A nanobody against a YqcC family protein: reading an interface one round at a time

The target is a YqcC family protein from Salinimonas; the sequence shown may be one domain of it: MLYCAANYHQTIFCVPDKAFIQNQLTKIEQYLKQENLWSAKVPSDAAMSSATPFAADAMPFEQWLQFIYIPKMRDYLAQNDWVPDNMQVAPMAHEVFASNHLTLTHLLMTLDNLSRAKND
The binder is a nanobody, a single antibody domain that makes contact through three loops, CDR1, CDR2 and CDR3. It starts as: QVQLVESGGGLVQAGGSLRLACIASGRSLKYDAMAWFRQAPGKEREFVAAIAPGEDTTYYGESVKGRFTISRDNAKNTVYLQMNRLKPEDTAVYFCAADLLLGNDYDNERQYAFWGQGTQVTVSS

Computed backbone of the complex, before any changes:
Amino acid sequence: MLYCAANYHQTIFCVPDKAFIQNQLTKIEQYLKQENLWSAKVPSDAAMSSATPFAADAMPFEQWLQFIYIPKMRDYLAQNDWVPDNMQVAPMAHEVFASNHLTLTHLLMTLDNLSRAKND
Amino acid sequence: QVQLVESGGGLVQAGGSLRLACIASGRSLKYDAMAWFRQAPGKEREFVAAIAPGEDTTYYGESVKGRFTISRDNAKNTVYLQMNRLKPEDTAVYFCAADLLLGNDYDNERQYAFWGQGTQVTVSS
């Protein structure tokens, strides 16, 4: 989803907006569910408290997406009109899944790219 | 619905001490990094201190290292900043922040989701 508007000169501008970002998170969630990567079991308190990037010492990457990334992104969007700065989640998806689940990796890459594009 | 409320600010003479508290409500932040930032008039916001979840590893800005101590009490959903040997240069509004998206980027204010409204600290010479 893109926000499109006309300016005083009748020029159409289409740019990603908050609703687009929220929809990307929904697509990631739906993909995880459709591909049987969505867990019914909540990670332990110790795993949820991991200070390691992506909680790589404590849970599979897809569970980090489900229990940490998606909820924290939604928290951030409730307080802000854009994504957090300098996200690099898609490289981890590529490392974990390689050529599998490319749809997921591309959804994550779209959000990573937005985390750098607004400041340029 | 997460809210962060800072308290403990005020006027203090140089060399003195203050203890700031930041109480979170709405949900537990026990799995999240918590941090303090400060902003002096006319300056950009500066990282002060952060505390990691789990093992409670602490990080400090260079200008406060050795003088300030961050700590947390998960049962009270509260983070503290003990400020000792205060200097006029420490005068600022102090902000509490929580919910860091990615680990290891504790000094990046643009990665914290929740922010308090700030408490004024004024250090007189």

Residues are numbered sequentially along each chain as shown. Structures and binding outcomes here are all computed estimates; nothing has been measured, and whether any design really binds is unknown.

The starting nanobody is modelled against a surface built mostly from helices, with loops at its edge. That surface mixes charge with nonpolar area. Target D45, D75 and D85 are acidic and K72 is basic, while W64, M73, Y76, P84 and M87 offer greasy or aromatic contact. In CDR1, binder K30 pairs with target D45, R27 with D75 and D32 with K72. In CDR2, P53 rests on target S49. CDR3 covers much of the rest. Each round below makes one or more mutations in the binder and compares the result with the baseline, the best design so far. Try to guess each outcome before reading on.

What happens when Y31F, R110Y and F114N are made together? In CDR1, Y31 hydrogen-bonds to target D45 and lies against D45, M48 and S49. In CDR3, R110 makes backbone hydrogen bonds to target Y76 and D85 and also packs on D85, while F114 sits against D75 and Q79.

The modelled interaction gets much weaker, and the baseline stays as it was. The model no longer settles on a dependable placement, so no new contacts can be read. One likely factor is that phenylalanine lacks the hydroxyl tyrosine can use for hydrogen bonding near D45.

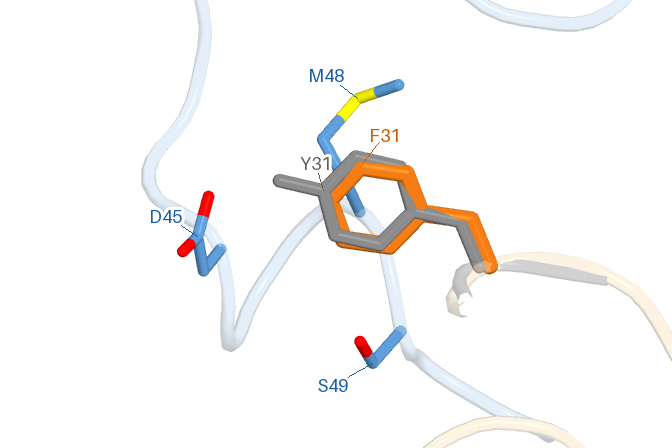
Close-up of Y31F, with the old side chain in gray, the new one in orange and target residues D45, M48 and S49 in blue. Dashes in these pictures mark polar contacts in a single prediction; the text follows the consensus of the predictions, so the two can differ.

Would R27Y, G54V and L101M help? R27, in CDR1, forms a salt bridge with target D75. G54, in CDR2, comes only marginally near S49. L101, in CDR3, packs against target K72, M73, P84 and M87.

Computed binding goes down sharply, so none of the three is kept. The binding pose becomes uncertain, leaving the new contacts unknown. Tyrosine at 27 has no positive charge to offer D75, which may contribute, though the three mutations cannot be separated.

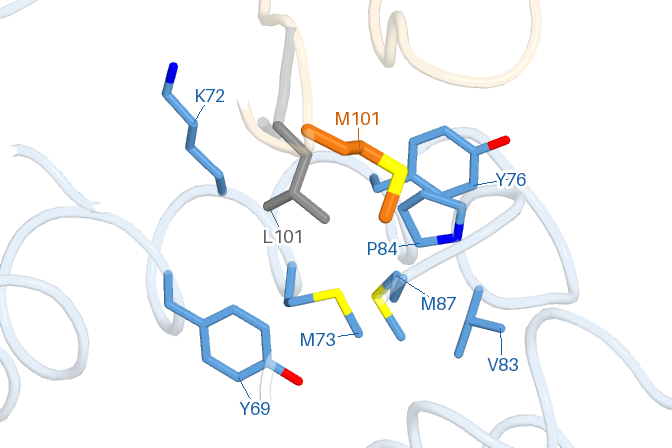
Close-up of L101M, the variant laid onto the earlier design's pose, with target residues including K72, M73, P84 and M87.

How does the interface respond to D32R, P53T and G54S? The CDR1 residue D32 makes a salt bridge with target K72. In CDR2, P53 packs on target S49, and its neighbor G54 makes only slight contact there.

Predicted affinity decreases by a large margin; the baseline is unchanged. Again there is no reliable pose to examine. D32R replaces a negative charge with a positive one facing the positive K72, so repulsion is a plausible reason.

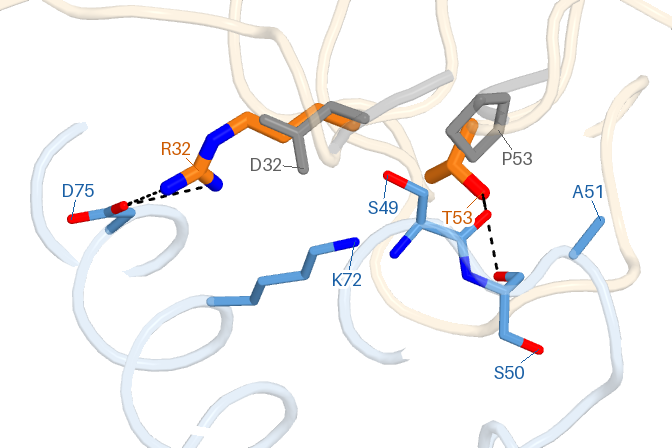
Close-up of P53T and D32R, with target residues S49, S50, A51, K72 and D75.

What do P53Y, L102V and D105N do as a set? P53 packs on target S49 from CDR2. In CDR3, L102 lies against the aromatic ring of target W64, and D105 has only a glancing contact with N86.

The modelled interaction becomes far weaker, and all three mutations are dropped. The complex cannot be placed with confidence. Valine is smaller than leucine and may cover less of W64, but the other two changes could matter as much.

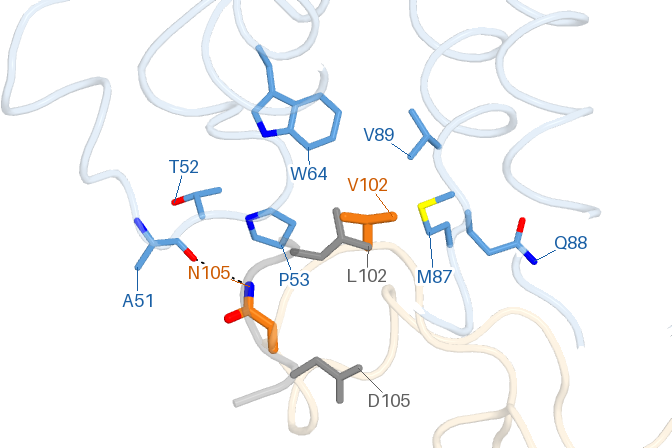
Close-up of L102V and D105N, with target residues including P53, W64, M87 and Q88.

Can CDR3 take D99Q, N108K and F114Q at once? D99 packs on target K72 and pairs with its charge, but it also lies close to the like-charged D75. N108 is at the margin of contact with D85, and F114 packs on D75 and Q79.

Computed binding falls steeply, and the baseline carries on without them. No trustworthy set of new contacts emerges. Glutamine at 114 gives up an aromatic ring for a polar chain, which probably costs nonpolar packing.

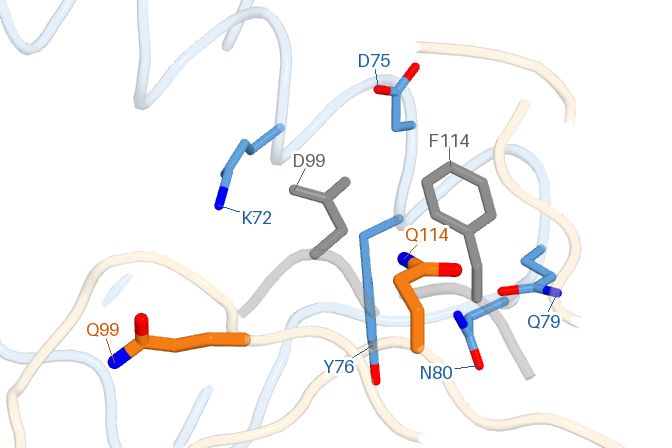
Close-up of F114Q and D99Q, with target residues K72, D75, Y76, Q79 and N80.

Now a small pair in CDR2: what follows from A52G and G54S? Neither old residue does much, since A52 only grazes target A51 and G54 only grazes S49.

Predicted affinity decreases, though less drastically than a collapse, and the baseline stands. The model is unsure of the new pose. Such slight contacts do not explain the drop, and the pair does not show which mutation matters.

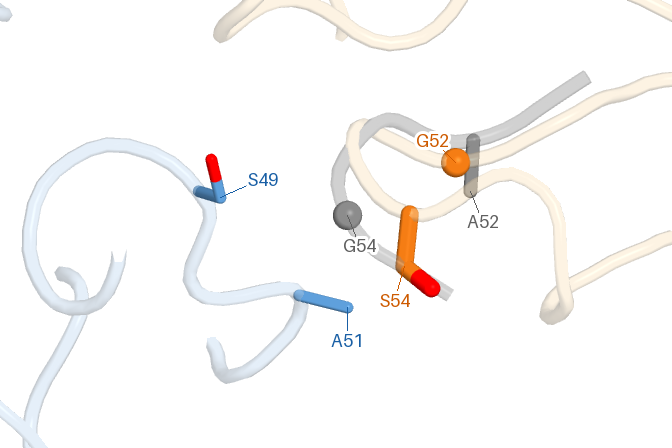
Close-up of G54S and A52G, with target residues S49 and A51.

What if Y31V, G54S and A113Y are combined? Y31 supplies the hydrogen bond to target D45 and packs on D45, M48 and S49. G54 is barely in reach of S49. A113, a small residue in CDR3, packs on target Y76.

The modelled interaction weakens greatly, and the baseline is retained. The new arrangement is too uncertain to describe. Valine has neither the aromatic ring nor the hydroxyl of tyrosine, so losing contact around D45 and M48 is a reasonable suspicion.

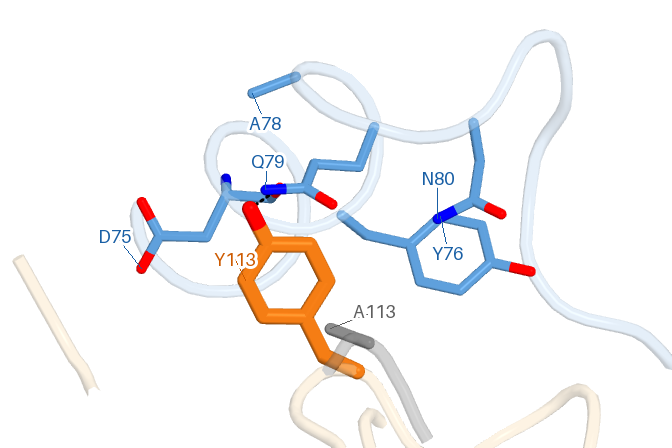
Close-up of A113Y, with target residues D75, Y76, A78, Q79 and N80.

Do D32S, G54S and Q111Y improve matters? D32 holds the salt bridge with target K72, and G54 has its faint contact with S49. In CDR3, the side chain of Q111 hydrogen-bonds to the backbone of target D85.

Computed binding goes down by a wide margin, so the baseline remains. No firm pose is found for the variant. Serine is polar but uncharged, so it cannot replace the salt bridge to K72, a likely part of the loss.

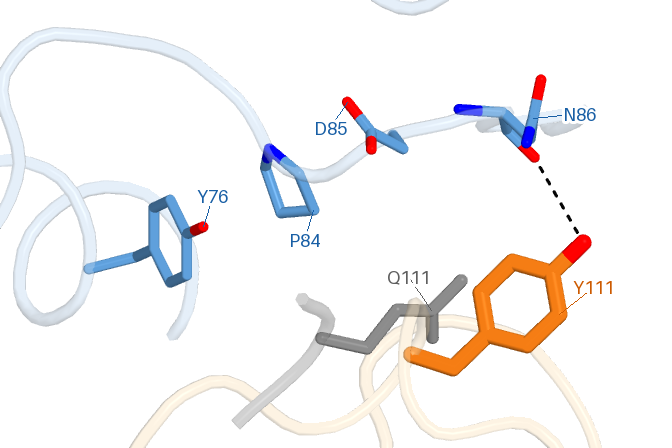
Close-up of Q111Y, with target residues Y76, P84, D85 and N86.

What is the effect of D32G with D99G? Both aspartates pair with target K72, one from CDR1 and the other from CDR3; D99 also packs on K72 while sitting near the acidic D75.

Predicted affinity decreases strongly, and neither glycine is adopted. The model gives no settled interface. Glycine has no side chain to carry a charge, so the missing partner for K72 at position 32 probably hurts; the share owed to D99G is unclear.

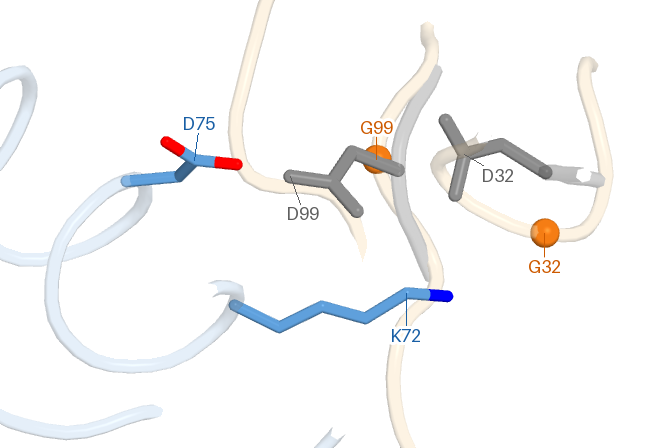
Close-up of D99G and D32G, the variant laid onto the earlier design's pose, with target residues K72 and D75.

How do G54Q, L100D and R110H fare together? G54 is on the fringe of contact with target S49. L100 uses its backbone to hydrogen-bond to K72. R110 does likewise with Y76 and D85, and also packs on D85.

The modelled interaction gets much weaker; the baseline does not move. The pose is lost to uncertainty. The hydrogen bonds listed at 100 and 110 come from the backbone, which every residue has, so the contacts alone do not explain the fall.

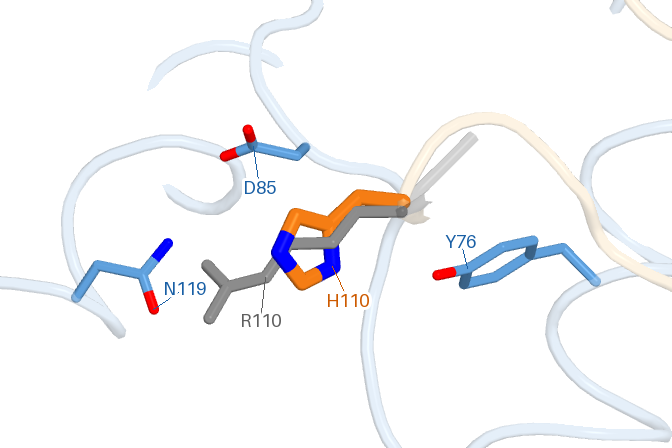
Close-up of R110H, the variant laid onto the earlier design's pose, with target residues Y76, D85 and N119.

Would L100P, Q111Y and A113D suit CDR3? L100 makes the backbone hydrogen bond to target K72, Q111 reaches the backbone of D85 with its side chain, and A113 packs on Y76.

Computed binding drops heavily, and all three are set aside. The variant has no well-defined placement. A113D puts a charged side chain where a small nonpolar one met an aromatic ring, which may be unfavorable.

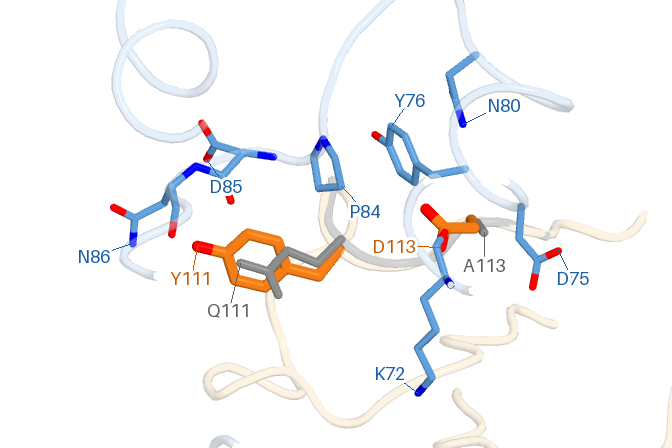
Close-up of Q111Y and A113D, the variant laid onto the earlier design's pose, with target residues including D75, Y76, P84 and D85.

What changes with D32Y and D99E? The old residues are the two aspartates that pair with target K72, D99 also packing on it and lying near D75.

Predicted affinity decreases, a plain loss rather than an extreme one, and the baseline is kept. This time the new contacts can be read, in a shifted pose. Y32 packs on K72, and E99 keeps a salt bridge with it. R27 now packs on D75, L100 packs on K72, and Y31 gains a backbone hydrogen bond to K72. Meanwhile L101 loses P84, L102 loses W64 and N104 loses P53. Tyrosine keeps contact with K72 but not the opposite charge, a probable part of the cost.

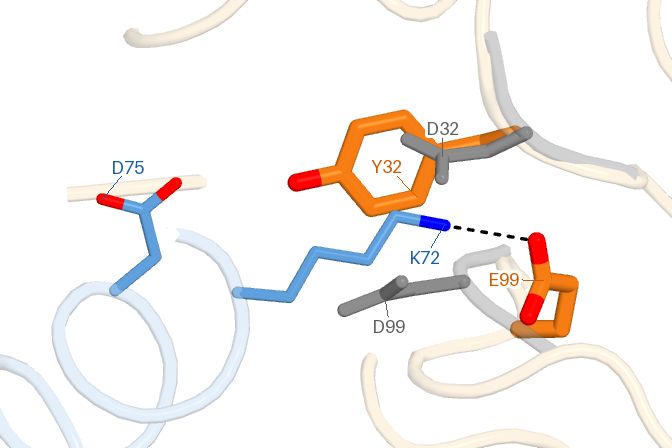
Close-up of D99E and D32Y, the old binder laid onto the new pose, with target residues K72 and D75.

What do Y31S, L102K and R110N bring? Y31 hydrogen-bonds to target D45 and packs on D45, M48 and S49. L102 packs on W64, and R110 makes its backbone hydrogen bonds to Y76 and D85 while packing on D85.

The modelled interaction is far weaker, and the baseline persists. There is no dependable pose. L102K sets a charged chain where a greasy one lay against W64, which likely makes that contact less favorable.

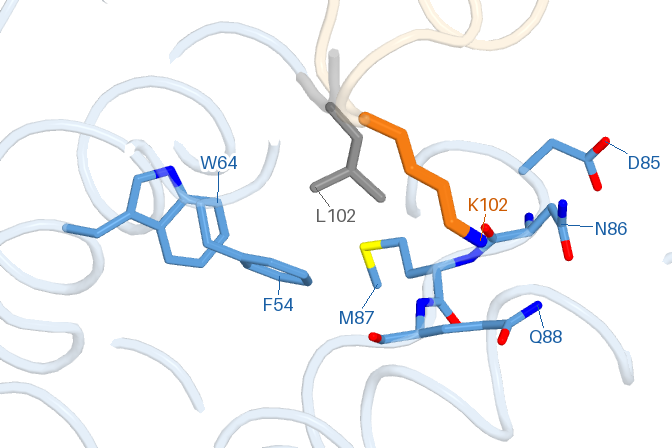
Close-up of L102K, the variant laid onto the earlier design's pose, with target residues including F54, W64, M87 and Q88.

How do E55G, D99I and N104G act together? E55, in CDR2, has no steady contact with the target. D99 packs on and pairs with target K72 but sits near the like-charged D75, and N104 packs on P53.

Computed binding goes up by a large margin, and all three mutations enter the baseline. The pose shifts. G55 and I99 have no steady target contact, and G104 only skims P53. Elsewhere, Y31 gains a backbone hydrogen bond to K72, A52 packs on A51 and L100 packs on K72; L101 loses P84, L102 loses W64 and R110 loses its packing on D85. The new residues touch little themselves, so the contacts do not explain the gain or show which mutation drives it.

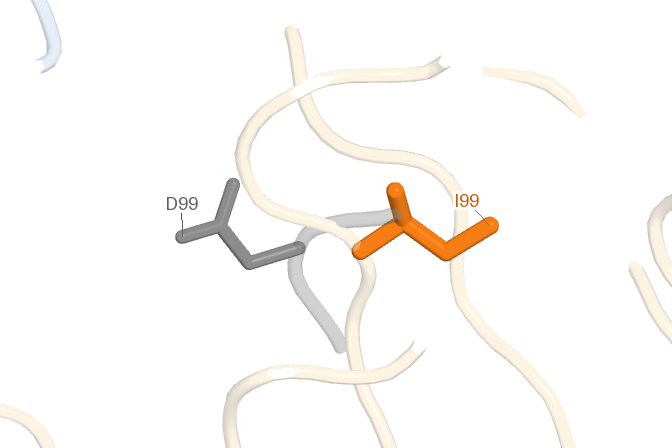
Close-up of D99I, the old binder laid onto the new pose, where no target residue is close enough to be drawn.

From this new baseline, what do K30R, G54S and L100Y do? K30 forms a salt bridge with target D45, and G54 is only just near S49. L100 now packs on K72, Y76 and P84 as well as making its backbone hydrogen bond to K72.

Predicted affinity decreases greatly, so the baseline is left alone. The modelled placement is no longer reliable. K30R keeps the positive charge, so the bulkier tyrosine at 100 may be the poorer fit, though this round cannot prove it.

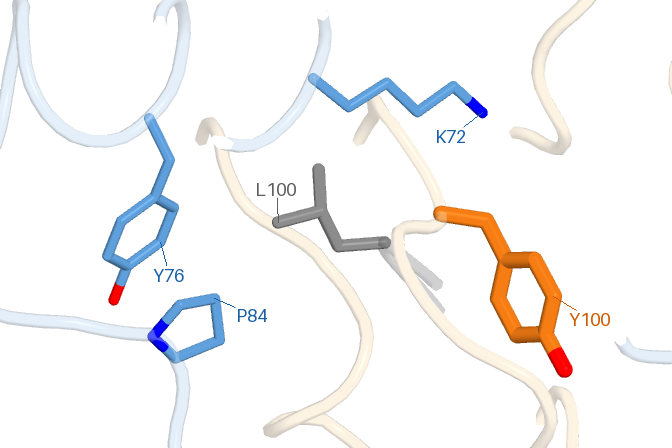
Close-up of L100Y, with target residues K72, Y76 and P84.

What about A52G with G103I? A52 packs on target A51, while G103, near the tip of CDR3, has only slight contact with P53 and F54.

The modelled interaction gets stronger, a clear gain, and both mutations join the baseline. I103 packs on target F54, W64, M87 and Q88, while G52 just brushes A51. P53 adds packing on S50 and A51, and R110 forms a salt bridge with D85. In exchange, Y31 loses its backbone hydrogen bond to K72 and L101 loses M73. The likely benefit is a nonpolar side chain among nonpolar and aromatic target residues, though A52G came along too.

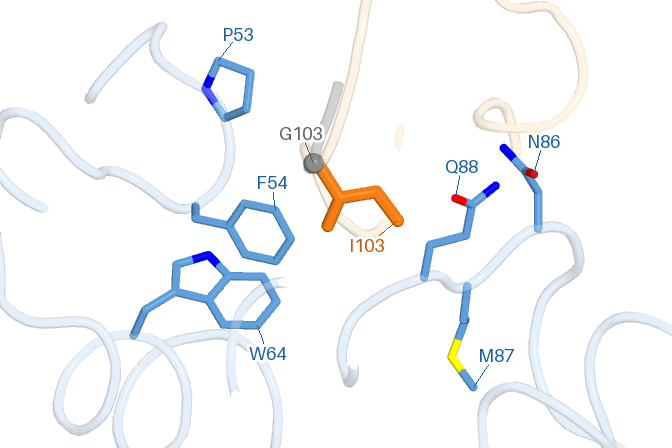
Close-up of G103I, with target residues P53, F54, W64, N86, M87 and Q88.

And if L102R, I103E and G104R are made on that baseline? L102 packs on target A51, T52 and P53 and shares a backbone hydrogen bond with F54. I103 fills the patch of F54, W64, M87 and Q88, and G104 has minor contact with P53.

Computed binding falls dramatically, and the baseline is unchanged. Yet the new side chains do find contacts. R102 keeps the old ones and hydrogen-bonds to the backbone of A51, E103 does the same with Q88, and R104 with N86. A113 also packs on Y76 and F114 on Q79, but E103 loses W64 and L101 loses K72. Placing a charge at 103 among nonpolar residues is a probable cost that the added hydrogen bonds do not offset.

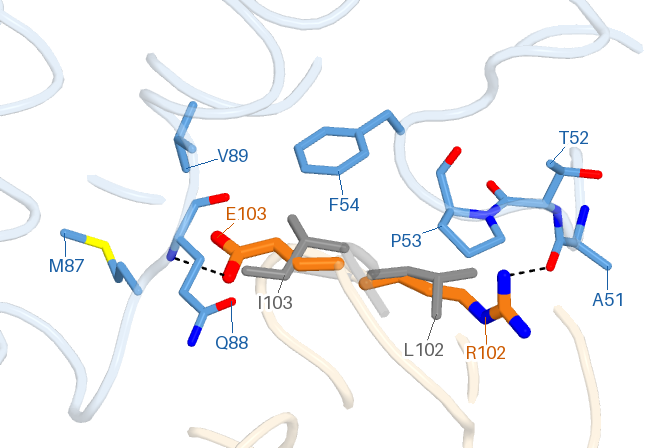
Close-up of L102R and I103E, with target residues including A51, P53, F54, M87 and Q88.

The overall best design is therefore the starting nanobody plus A52G + E55G + D99I + G103I + N104G, predicted to bind far better than the start: QVQLVESGGGLVQAGGSLRLACIASGRSLKYDAMAWFRQAPGKEREFVAAIGPGGDTTYYGESVKGRFTISRDNAKNTVYLQMNRLKPEDTAVYFCAAILLLIGDYDNERQYAFWGQGTQVTVSS

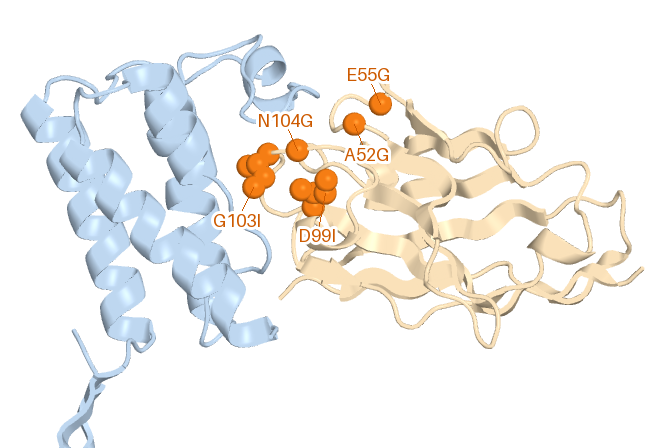
The whole final complex, with the target in pale blue, the binder in pale orange and the side chains that differ from the start as orange spheres.

So what does this target want from a binder? The predictions favor a charged and aromatic CDR1. Position 30 suits a positive residue facing target D45. Position 31 suits tyrosine, which both hydrogen-bonds to D45 and packs around M48 and S49; phenylalanine, valine and serine all appeared in weaker designs. Position 32 suits aspartate opposite K72, and arginine, serine, glycine and tyrosine there all accompanied losses.

In CDR3, positions 100 to 103 favor nonpolar side chains. Leucines at 100, 101 and 102 and isoleucine at 103 cover a surface that includes F54, W64, Y69, Y76 and M87. The predictions also favor keeping R110, which pairs with D85, and F114, which packs on Y76. In CDR2, proline at 53 rests on S49, S50 and A51, and every replacement of G54 came in a weaker design, though never alone.

Some lessons stay open. D99 can give up its salt bridge to K72, since isoleucine there belongs to the best design, but glutamine, glycine and glutamate came with losses. A52G appeared in one weaker and one stronger design, so its own effect is unknown.

What to avoid, on these predictions, is a positive charge facing K72, a charged side chain in the nonpolar patch around F54 and W64, and the assumption that more hydrogen bonds mean tighter binding. Most mutations were tested in company, so these are leanings to test, not rules.